# Nanobody substitutions against the UPF0102 protein GX138_04760

The starting design is a 123-residue nanobody that sits against a helix and a neighbouring strand and loop of the UPF0102 protein GX138_04760, from a Bacillota bacterium. All structures and binding effects here come from calculation, not experiment.

Target: MKDRKSLGRYGENEAINYLENNDYIIRERNFLTPMGEIDIIAEKNNEIVFVEVKARSSFAYGEAYLSVGAKKKQKYRLMALFYIQNKFYQEPAYRFDIISILLDKRKERVVSLDHYKNAYV

Starting nanobody: QVQLVETGGGLVQAGGSLRLSCAASGSTSSINFMGWFRQAPGKEREFVATINVSTGITYYADSVKGRFTISRDNGKNMVYLQMHSLKPEDTAIYYCAAFELDSDTGGVSNYYWGQGTQVTVSS

Backbone model:
């Protein structure tokens, strides 16, 4: 395994591959806002999809993707509104998804990928 | 280059009010957003409020919504944070920030920070 940045980068690339193979159009990746960074911004069926990628290399970490605090939900909502207000004349339909990826860091391959739609509404 | 200077911090009792000011100087014509962040001891810096300098549209963290108001002087490079109903959990160093946006992506391309001003809310 390389460092944690390399693991995150591989996870994001795999998430993008998954999304493109499922007819999503990738609009942005690593989009920086004043409130933080959005991993992936995609589009499908006239809906803007804000995606957080959770990549891990160990079963010992448990289910970090289930730990959703009120501050995290509010942070993602603000980042999404920032993007929307700067890109669209009228507010589009939009949602928040999580893609959770377990990687075999030694073989750099996906062990599992779960796509949770509407995860932070 | 942009320089930001915060003023107005201090000690206040819970339920009290303070008004923070931030003066921007230097190459300010390219700034798209200004705002406030805060950092409590042992915690990460967190977002408080921002304002779009051209449209006046504001964004607030839920923890301060309804209690804090961000505003900007017309024709001046001043941003204010009016704080009411202060709580001990609002105790932090408050930083002014300014952001430049990439015209193609709309994302932040550059940002500037002030030195910070201490706000302490006693119970």
């Amino acid at each position: 395994m390389k460092d944690r940045k390399s693991l995150g980068r591989y996870g994001e690339n795999e998430a993008i591959n998954y999304l493109e193979n499922n007819d999503y159009i990738i609009r942005e990746r690593n989009f920086l806002t004043p409130m933080g960074e959005i991993d992936i911004i995609a589009e499908k069926n006239n809906e803007i999809v804000f995606v957080e990628v959770k990549a891990r290399s160990s079963f010992a970490y448990g289910e970090a993707y289930l730990s959703v605090g009120a501050k995290k939900k509010q942070k993602y909502r603000l980042m999404a509104l920032f993007y929307i207000q700067n890109k669209f004349y009228q507010e589009p339909a939009y949602r928040f998804d999580i893609i959770s990826i377990l990687l075999d860091k030694r073989k750099e391959r996906v062990v599992s990928l779960d796509h949770y739609k509407n995860a932070y509404v | 280059q942009v320089q930001l200077v915060e003023t107005g911090g201090g000690l206040v009792q819970a339920g009290g009010s303070l008004r923070l000011s931030c003066a921007a100087s230097g190459s300010t014509s390219s700034i798209n957003f200004m705002g406030w962040f805060r950092q409590a001891p042992g915690k990460e810096r967190e977002f408080v409020a921002t304002i779009n300098v051209s449209t006046g549209i504001t964004y607030y963290a839920d923890s301060v919504k309804g209690r804090f108001t961000i505003s900007r002087d017309n024709g001046k490079n001043m941003v204010y944070l009016q704080m009411h109903s202060l709580k001990p959990e609002d105790t932090a160093i408050y930083y002014c920030a300014a952001f430049e946006l990439d015209s193609d992506t709309g994302g932040v391309s550059n940002y500037y920070w002030g030195q910070g001003t201490q706000v302490t809310v006693s119970s």

Numbering runs sequentially along each chain, without an antibody numbering scheme.

On the helix, binder Phe33 (CDR1), Tyr59 (CDR2) and Leu101 (CDR3) gather around target Phe82. Binder Phe37 and Phe99 meet target Pro34 in the loop, while framework Phe47 touches target Met35 and Leu78. CDR3 also supplies hydrogen bonds, with Val108 pairing backbones with target Leu32, and Asp104 and Thr105 making backbone hydrogen bonds to target Lys87. In the framework, Glu46 forms a salt bridge with target Lys71, and Lys65 lies near the similarly charged target Arg77.

Each mutant is built on, and compared with, the best design so far, called the template.

## p.Tyr59Arg

The CDR2 substitution p.Tyr59Arg is predicted to be harmless, with no real gain. The tyrosine lies against target Leu81, Phe82 and Gln85, whereas arginine hydrogen-bonds to Gln85. Binder Tyr111 also picks up target Leu32. The new contacts may simply offset the lost packing, and the template stays.

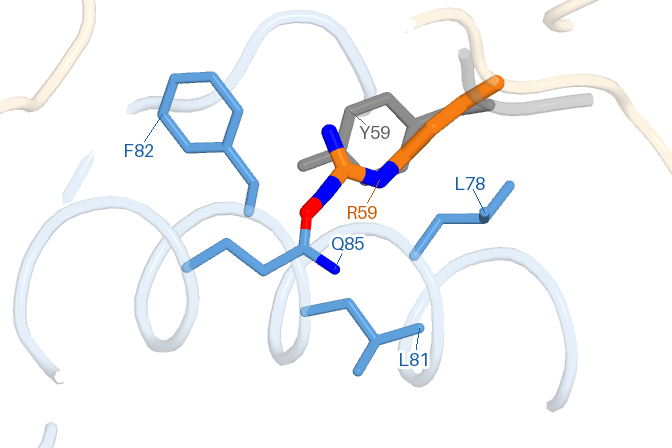
The p.Tyr59Arg site beside target Leu81, Phe82 and Gln85, with the old side chain gray, the new one orange and target residues blue. The close-ups each come from a single predicted structure, whose polar contacts are dashed; the text counts only contacts that most of the models share.

## p.Leu101His

With p.Leu101His in CDR3, the modelled interaction gets much weaker. Leucine rests against target Phe82, but the mutant cannot be placed reliably on the target. A polar imidazole may suit this greasy spot poorly, though there are no dependable contacts to confirm that. Leu101 is kept.

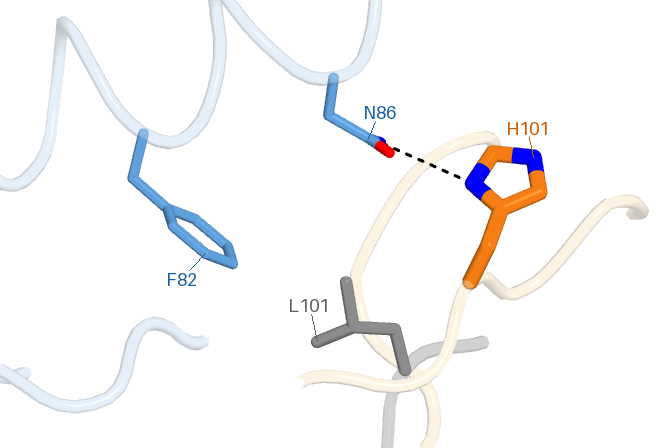
The p.Leu101His site with target Phe82 and Asn86.

## p.Thr105Gln

Further along CDR3, p.Thr105Gln is predicted to be harmful. Threonine touches target Glu28 and makes a backbone hydrogen bond to target Lys87. The glutamine mutant has no trustworthy pose, so the cause is unclear, and it is dropped.

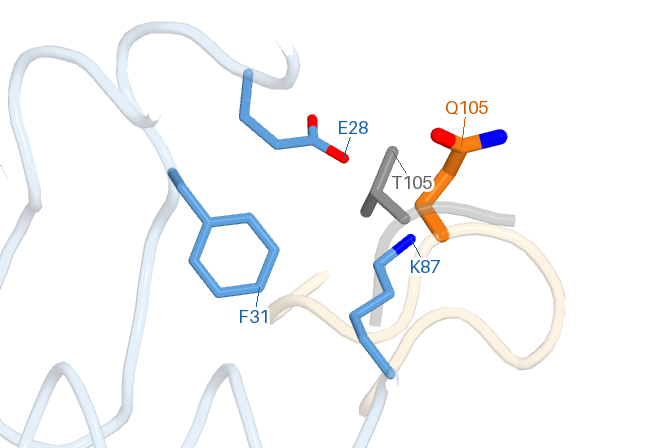
The p.Thr105Gln site with target Glu28, Phe31 and Lys87.

## p.Tyr59Ile

The modelled interaction gets much stronger with p.Tyr59Ile. Isoleucine keeps the tyrosine's contacts with target Leu81 and Phe82, gives up Gln85 and reaches Met35. Binder Asp62 gains a backbone hydrogen bond to target Gln74, and binder Lys65 no longer crowds target Arg77.

A branched hydrocarbon probably fits between the target's helix and loop better than a long phenol or a charged arginine, letting the nearby framework settle. This mutant becomes the template.

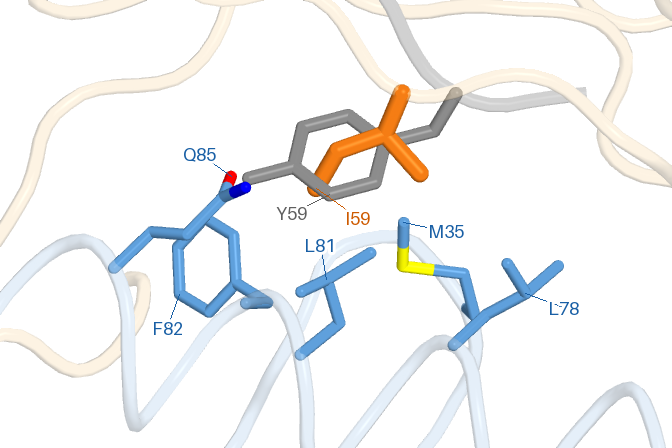
The p.Tyr59Ile site with target Met35, Leu78, Leu81, Phe82 and Gln85.

## p.Gly106Ser

Predicted binding is essentially unchanged by p.Gly106Ser in CDR3. Glycine only grazes target Phe31, Phe82 and Lys87, while serine makes firmer contact with Lys87. There seems to be room for a small side chain but little reward, so Gly106 stays.

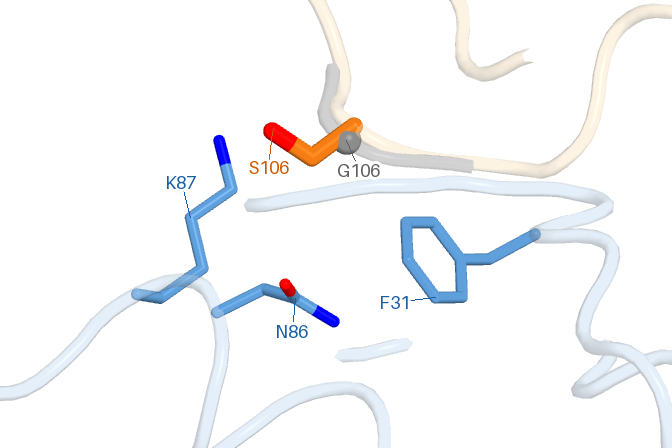
The p.Gly106Ser site with target Phe31, Asn86 and Lys87.

## p.Leu101Tyr

The substitution p.Leu101Tyr is predicted to be harmless, and no better than the template. Leucine's contact with target Phe82 disappears, and tyrosine finds no lasting partner. Losing that contact is therefore unlikely to explain the histidine result by itself, and the contacts do not show why the two rings differ. Leu101 remains.

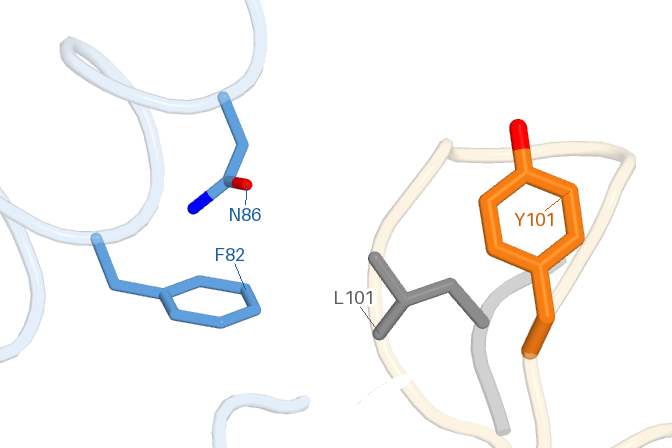
The p.Leu101Tyr site with target Phe82 and Asn86.

## p.Asp104Tyr and p.Val108Asp

Together, the CDR3 substitutions p.Asp104Tyr and p.Val108Asp are predicted to be very harmful. In the template, Asp104 has a backbone hydrogen bond to target Lys87, while Val108 pairs with the backbone of target Leu32 and nestles against Leu32, Thr33 and Pro34. Neither replacement holds a consistent contact.

The pose shifts, and binder Ile59, Asp62 and Thr105 lose their links to target Met35, Gln74 and Glu28, respectively. Burying a carboxylate where valine sat would be costly, but neither substitution is tested alone, so the blame cannot be assigned. Both are discarded.

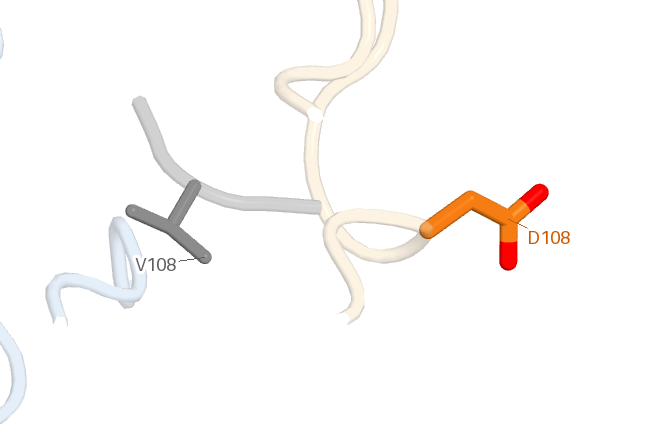
The p.Val108Asp site, with the old binder overlaid on the new pose and no target residue near enough to draw.

## p.Tyr111Glu

At the end of CDR3, p.Tyr111Glu leaves the modelled interaction about as strong as before. Neither side chain touches the target consistently, which probably explains why the added charge matters so little. Binder Ile59 gains contact with target Gln85, but the template is unchanged.

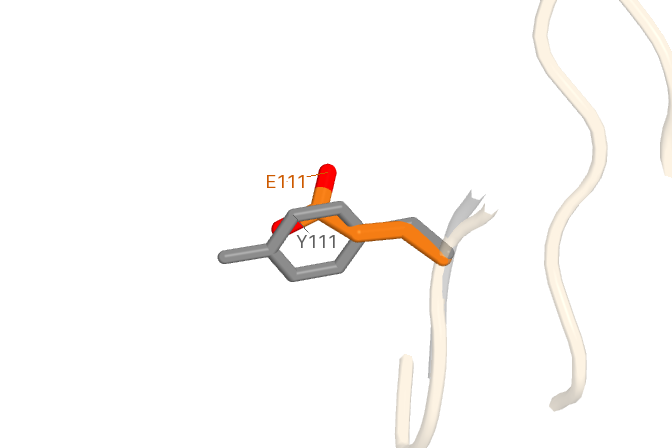
The p.Tyr111Glu site, with no target residue near enough to draw.

## p.Thr105His

A neutral effect is predicted for p.Thr105His. Histidine preserves threonine's contact with target Glu28 and the backbone hydrogen bond to target Lys87, and adds a hydrogen bond to Glu28. Binder Ile59 again reaches target Gln85. The extra bond may only replace one made with water, and Thr105 is retained.

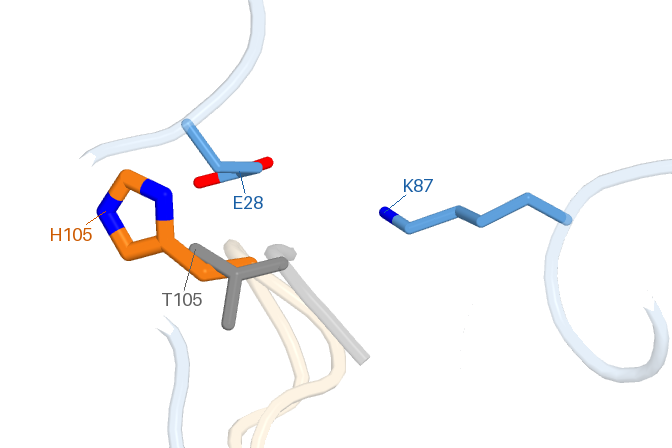
The p.Thr105His site with target Glu28 and Lys87.

## p.Thr105Asp

The modelled interaction gets weaker with p.Thr105Asp. The backbone hydrogen bond to target Lys87 survives, and binder Ile59 gains target Gln85, but threonine's contact with target Glu28 gives way to two negative charges close together. Repulsion is the likely cost, although it cannot explain the result for uncharged glutamine. The mutant is set aside.

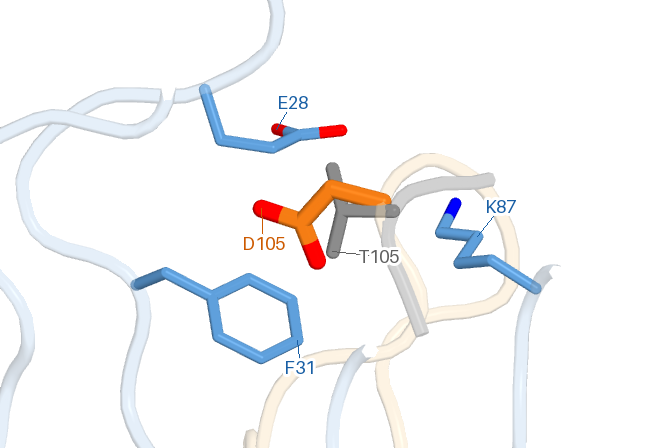
The p.Thr105Asp site with target Glu28, Phe31 and Lys87.

## p.Ile57Thr and p.Gly107Ala

Combining p.Ile57Thr in CDR2 with p.Gly107Ala in CDR3 is predicted to be helpful. Ile57 only brushes target Gln85, whereas threonine sits against it, as binder Ile59 now does too. Gly107 skims target Phe31 and Leu32, while alanine makes proper contact with Phe31.

Threonine plausibly suits a polar neighbour, and alanine's methyl may both cover the aromatic ring and stiffen the loop. Their contributions cannot be separated, and both enter the template.

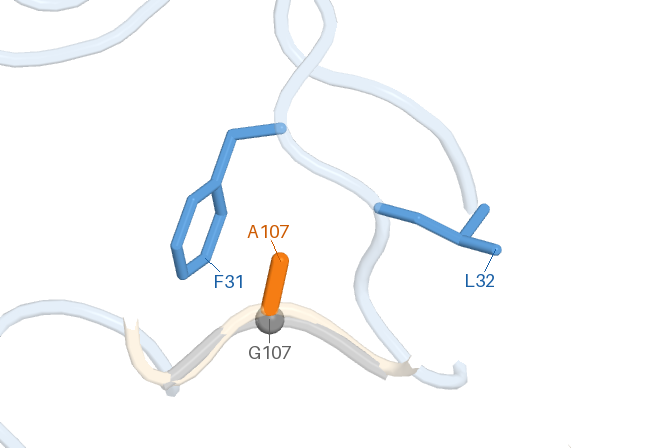
The p.Gly107Ala site with target Phe31 and Leu32.

## p.Asn52Val

In CDR2, p.Asn52Val is predicted to be strongly harmful. The template's asparagine hydrogen-bonds to target Asn86, which valine's side chain cannot do, and the mutant has no dependable placement. The lost bond could matter, but so could a branched side chain distorting CDR2. Asn52 stays.

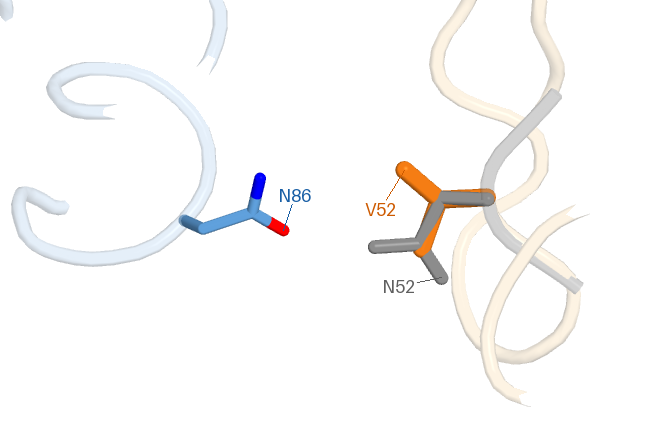
The p.Asn52Val site with target Asn86.

## p.Thr50Leu

With p.Thr50Leu, also in CDR2, the modelled interaction gets stronger. Threonine touches target Pro34, and the longer leucine spans both Pro34 and Phe82, apparently filling nonpolar space between loop and helix. Binder Asn52 loses its hydrogen bond to target Asn86, which suggests that this bond alone does not account for the p.Asn52Val result. Leu50 is carried forward.

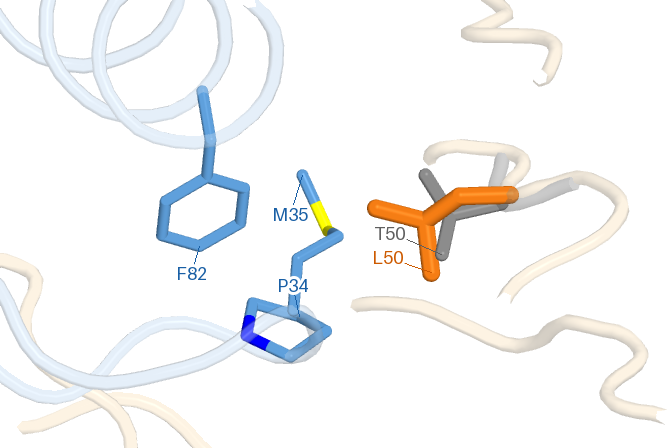
The p.Thr50Leu site with target Pro34, Met35 and Phe82.

## p.Tyr111Glu on the Leu50 template

In this background, p.Tyr111Glu is predicted to be harmless, again without benefit. Neither tyrosine nor glutamate keeps hold of the target, consistent with a position outside the working interface. Tyr111 is left in place.

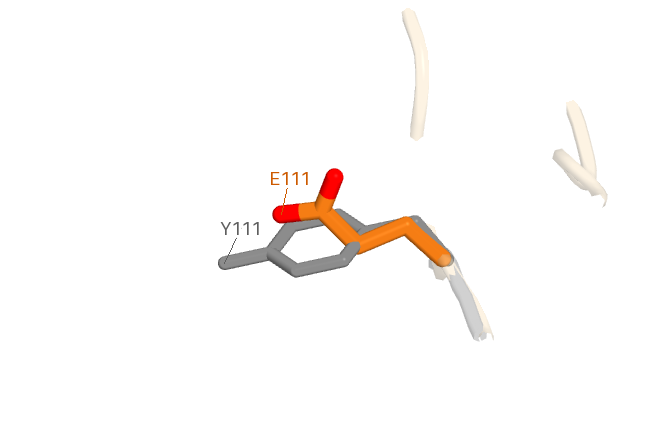
The p.Tyr111Glu site on the Leu50 template, with no target residue near enough to draw.

## p.Phe99Ile

The CDR3 substitution p.Phe99Ile weakens the modelled interaction. Both side chains touch target Pro34, so the contacts alone do not explain the loss. Aromatic faces often stack well against proline rings, and isoleucine may be a poorer match. Phe99 is kept.

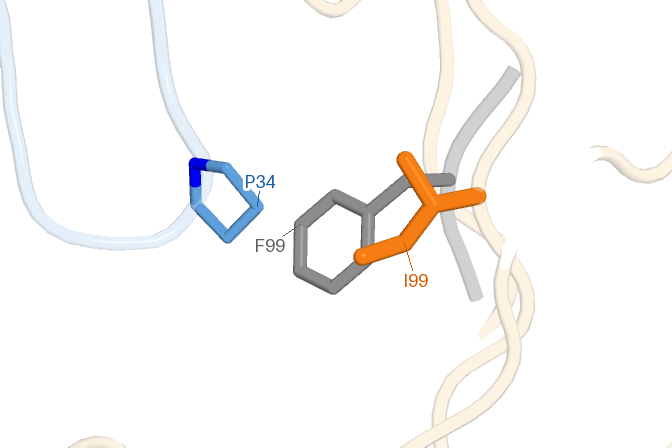
The p.Phe99Ile site with target Pro34.

## p.Ile59Val and p.Leu101Tyr

When p.Ile59Val is paired with p.Leu101Tyr, the modelled interaction gets far weaker. Ile59 touches target Met35, Leu81, Phe82 and Gln85, but valine just grazes Leu78. Tyr101 again lacks leucine's contact with target Phe82. Binder Leu50 also loses Phe82, binder Thr105 loses target Glu28, and binder Lys65 is back near target Arg77.

Since p.Leu101Tyr alone is neutral on an earlier template, suspicion falls on valine being too short, though the combination could be responsible. Neither is adopted.

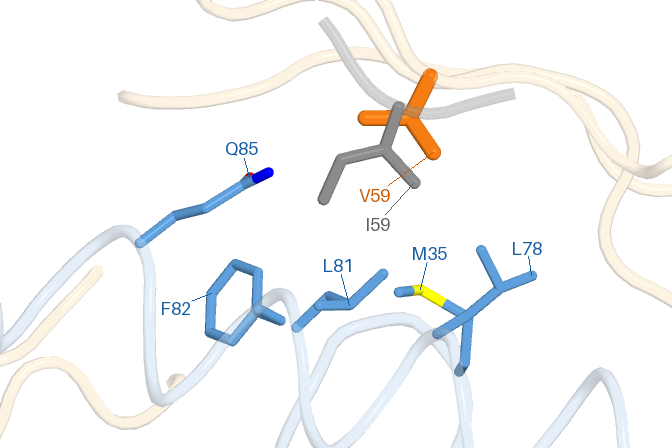
The p.Ile59Val site with target Met35, Leu78, Leu81, Phe82 and Gln85.

## The resulting design

The best design carries p.Thr50Leu, p.Ile57Thr, p.Tyr59Ile and p.Gly107Ala. Its predicted binding is much stronger than the starting nanobody's, and its modelled interface is confident, including a salt bridge from binder Asp62 to target Arg77.

Final nanobody: QVQLVETGGGLVQAGGSLRLSCAASGSTSSINFMGWFRQAPGKEREFVALINVSTGTTIYADSVKGRFTISRDNGKNMVYLQMHSLKPEDTAIYYCAAFELDSDTGAVSNYYWGQGTQVTVSS

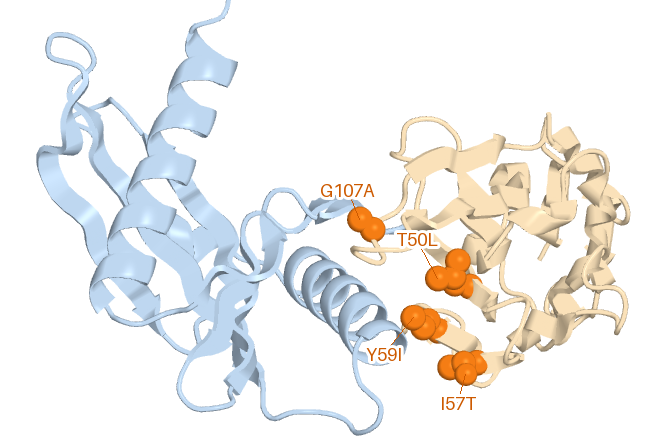
The final complex, with the target pale blue, the binder pale orange and the side chains that differ from the start as orange spheres.

## What this target wants from a binder

The predictions favor close nonpolar coverage of target Pro34, Met35, Leu81 and Phe82. That means isoleucine at binder position 59, leucine at 50 and phenylalanine at 99, supported by binder Phe33, Phe37, Phe47 and Leu101.

They also favor keeping CDR3's backbone hydrogen bonds, from Val108 to target Leu32 and from positions 104 and 105 to target Lys87. Threonine or histidine suits binder position 105, Asn52 is worth preserving, and Thr57 and Ala107 are supported as a pair. Binder position 106 tolerates serine, and 111 tolerates glutamate.

In the binder, the predictions argue against aspartate or glutamine at 105, histidine at 101, valine at 52 and isoleucine at 99, as well as the pairs Tyr104 with Asp108 and Val59 with Tyr101. Overall, they reward well-fitted hydrophobic side chains more than added side-chain hydrogen bonds.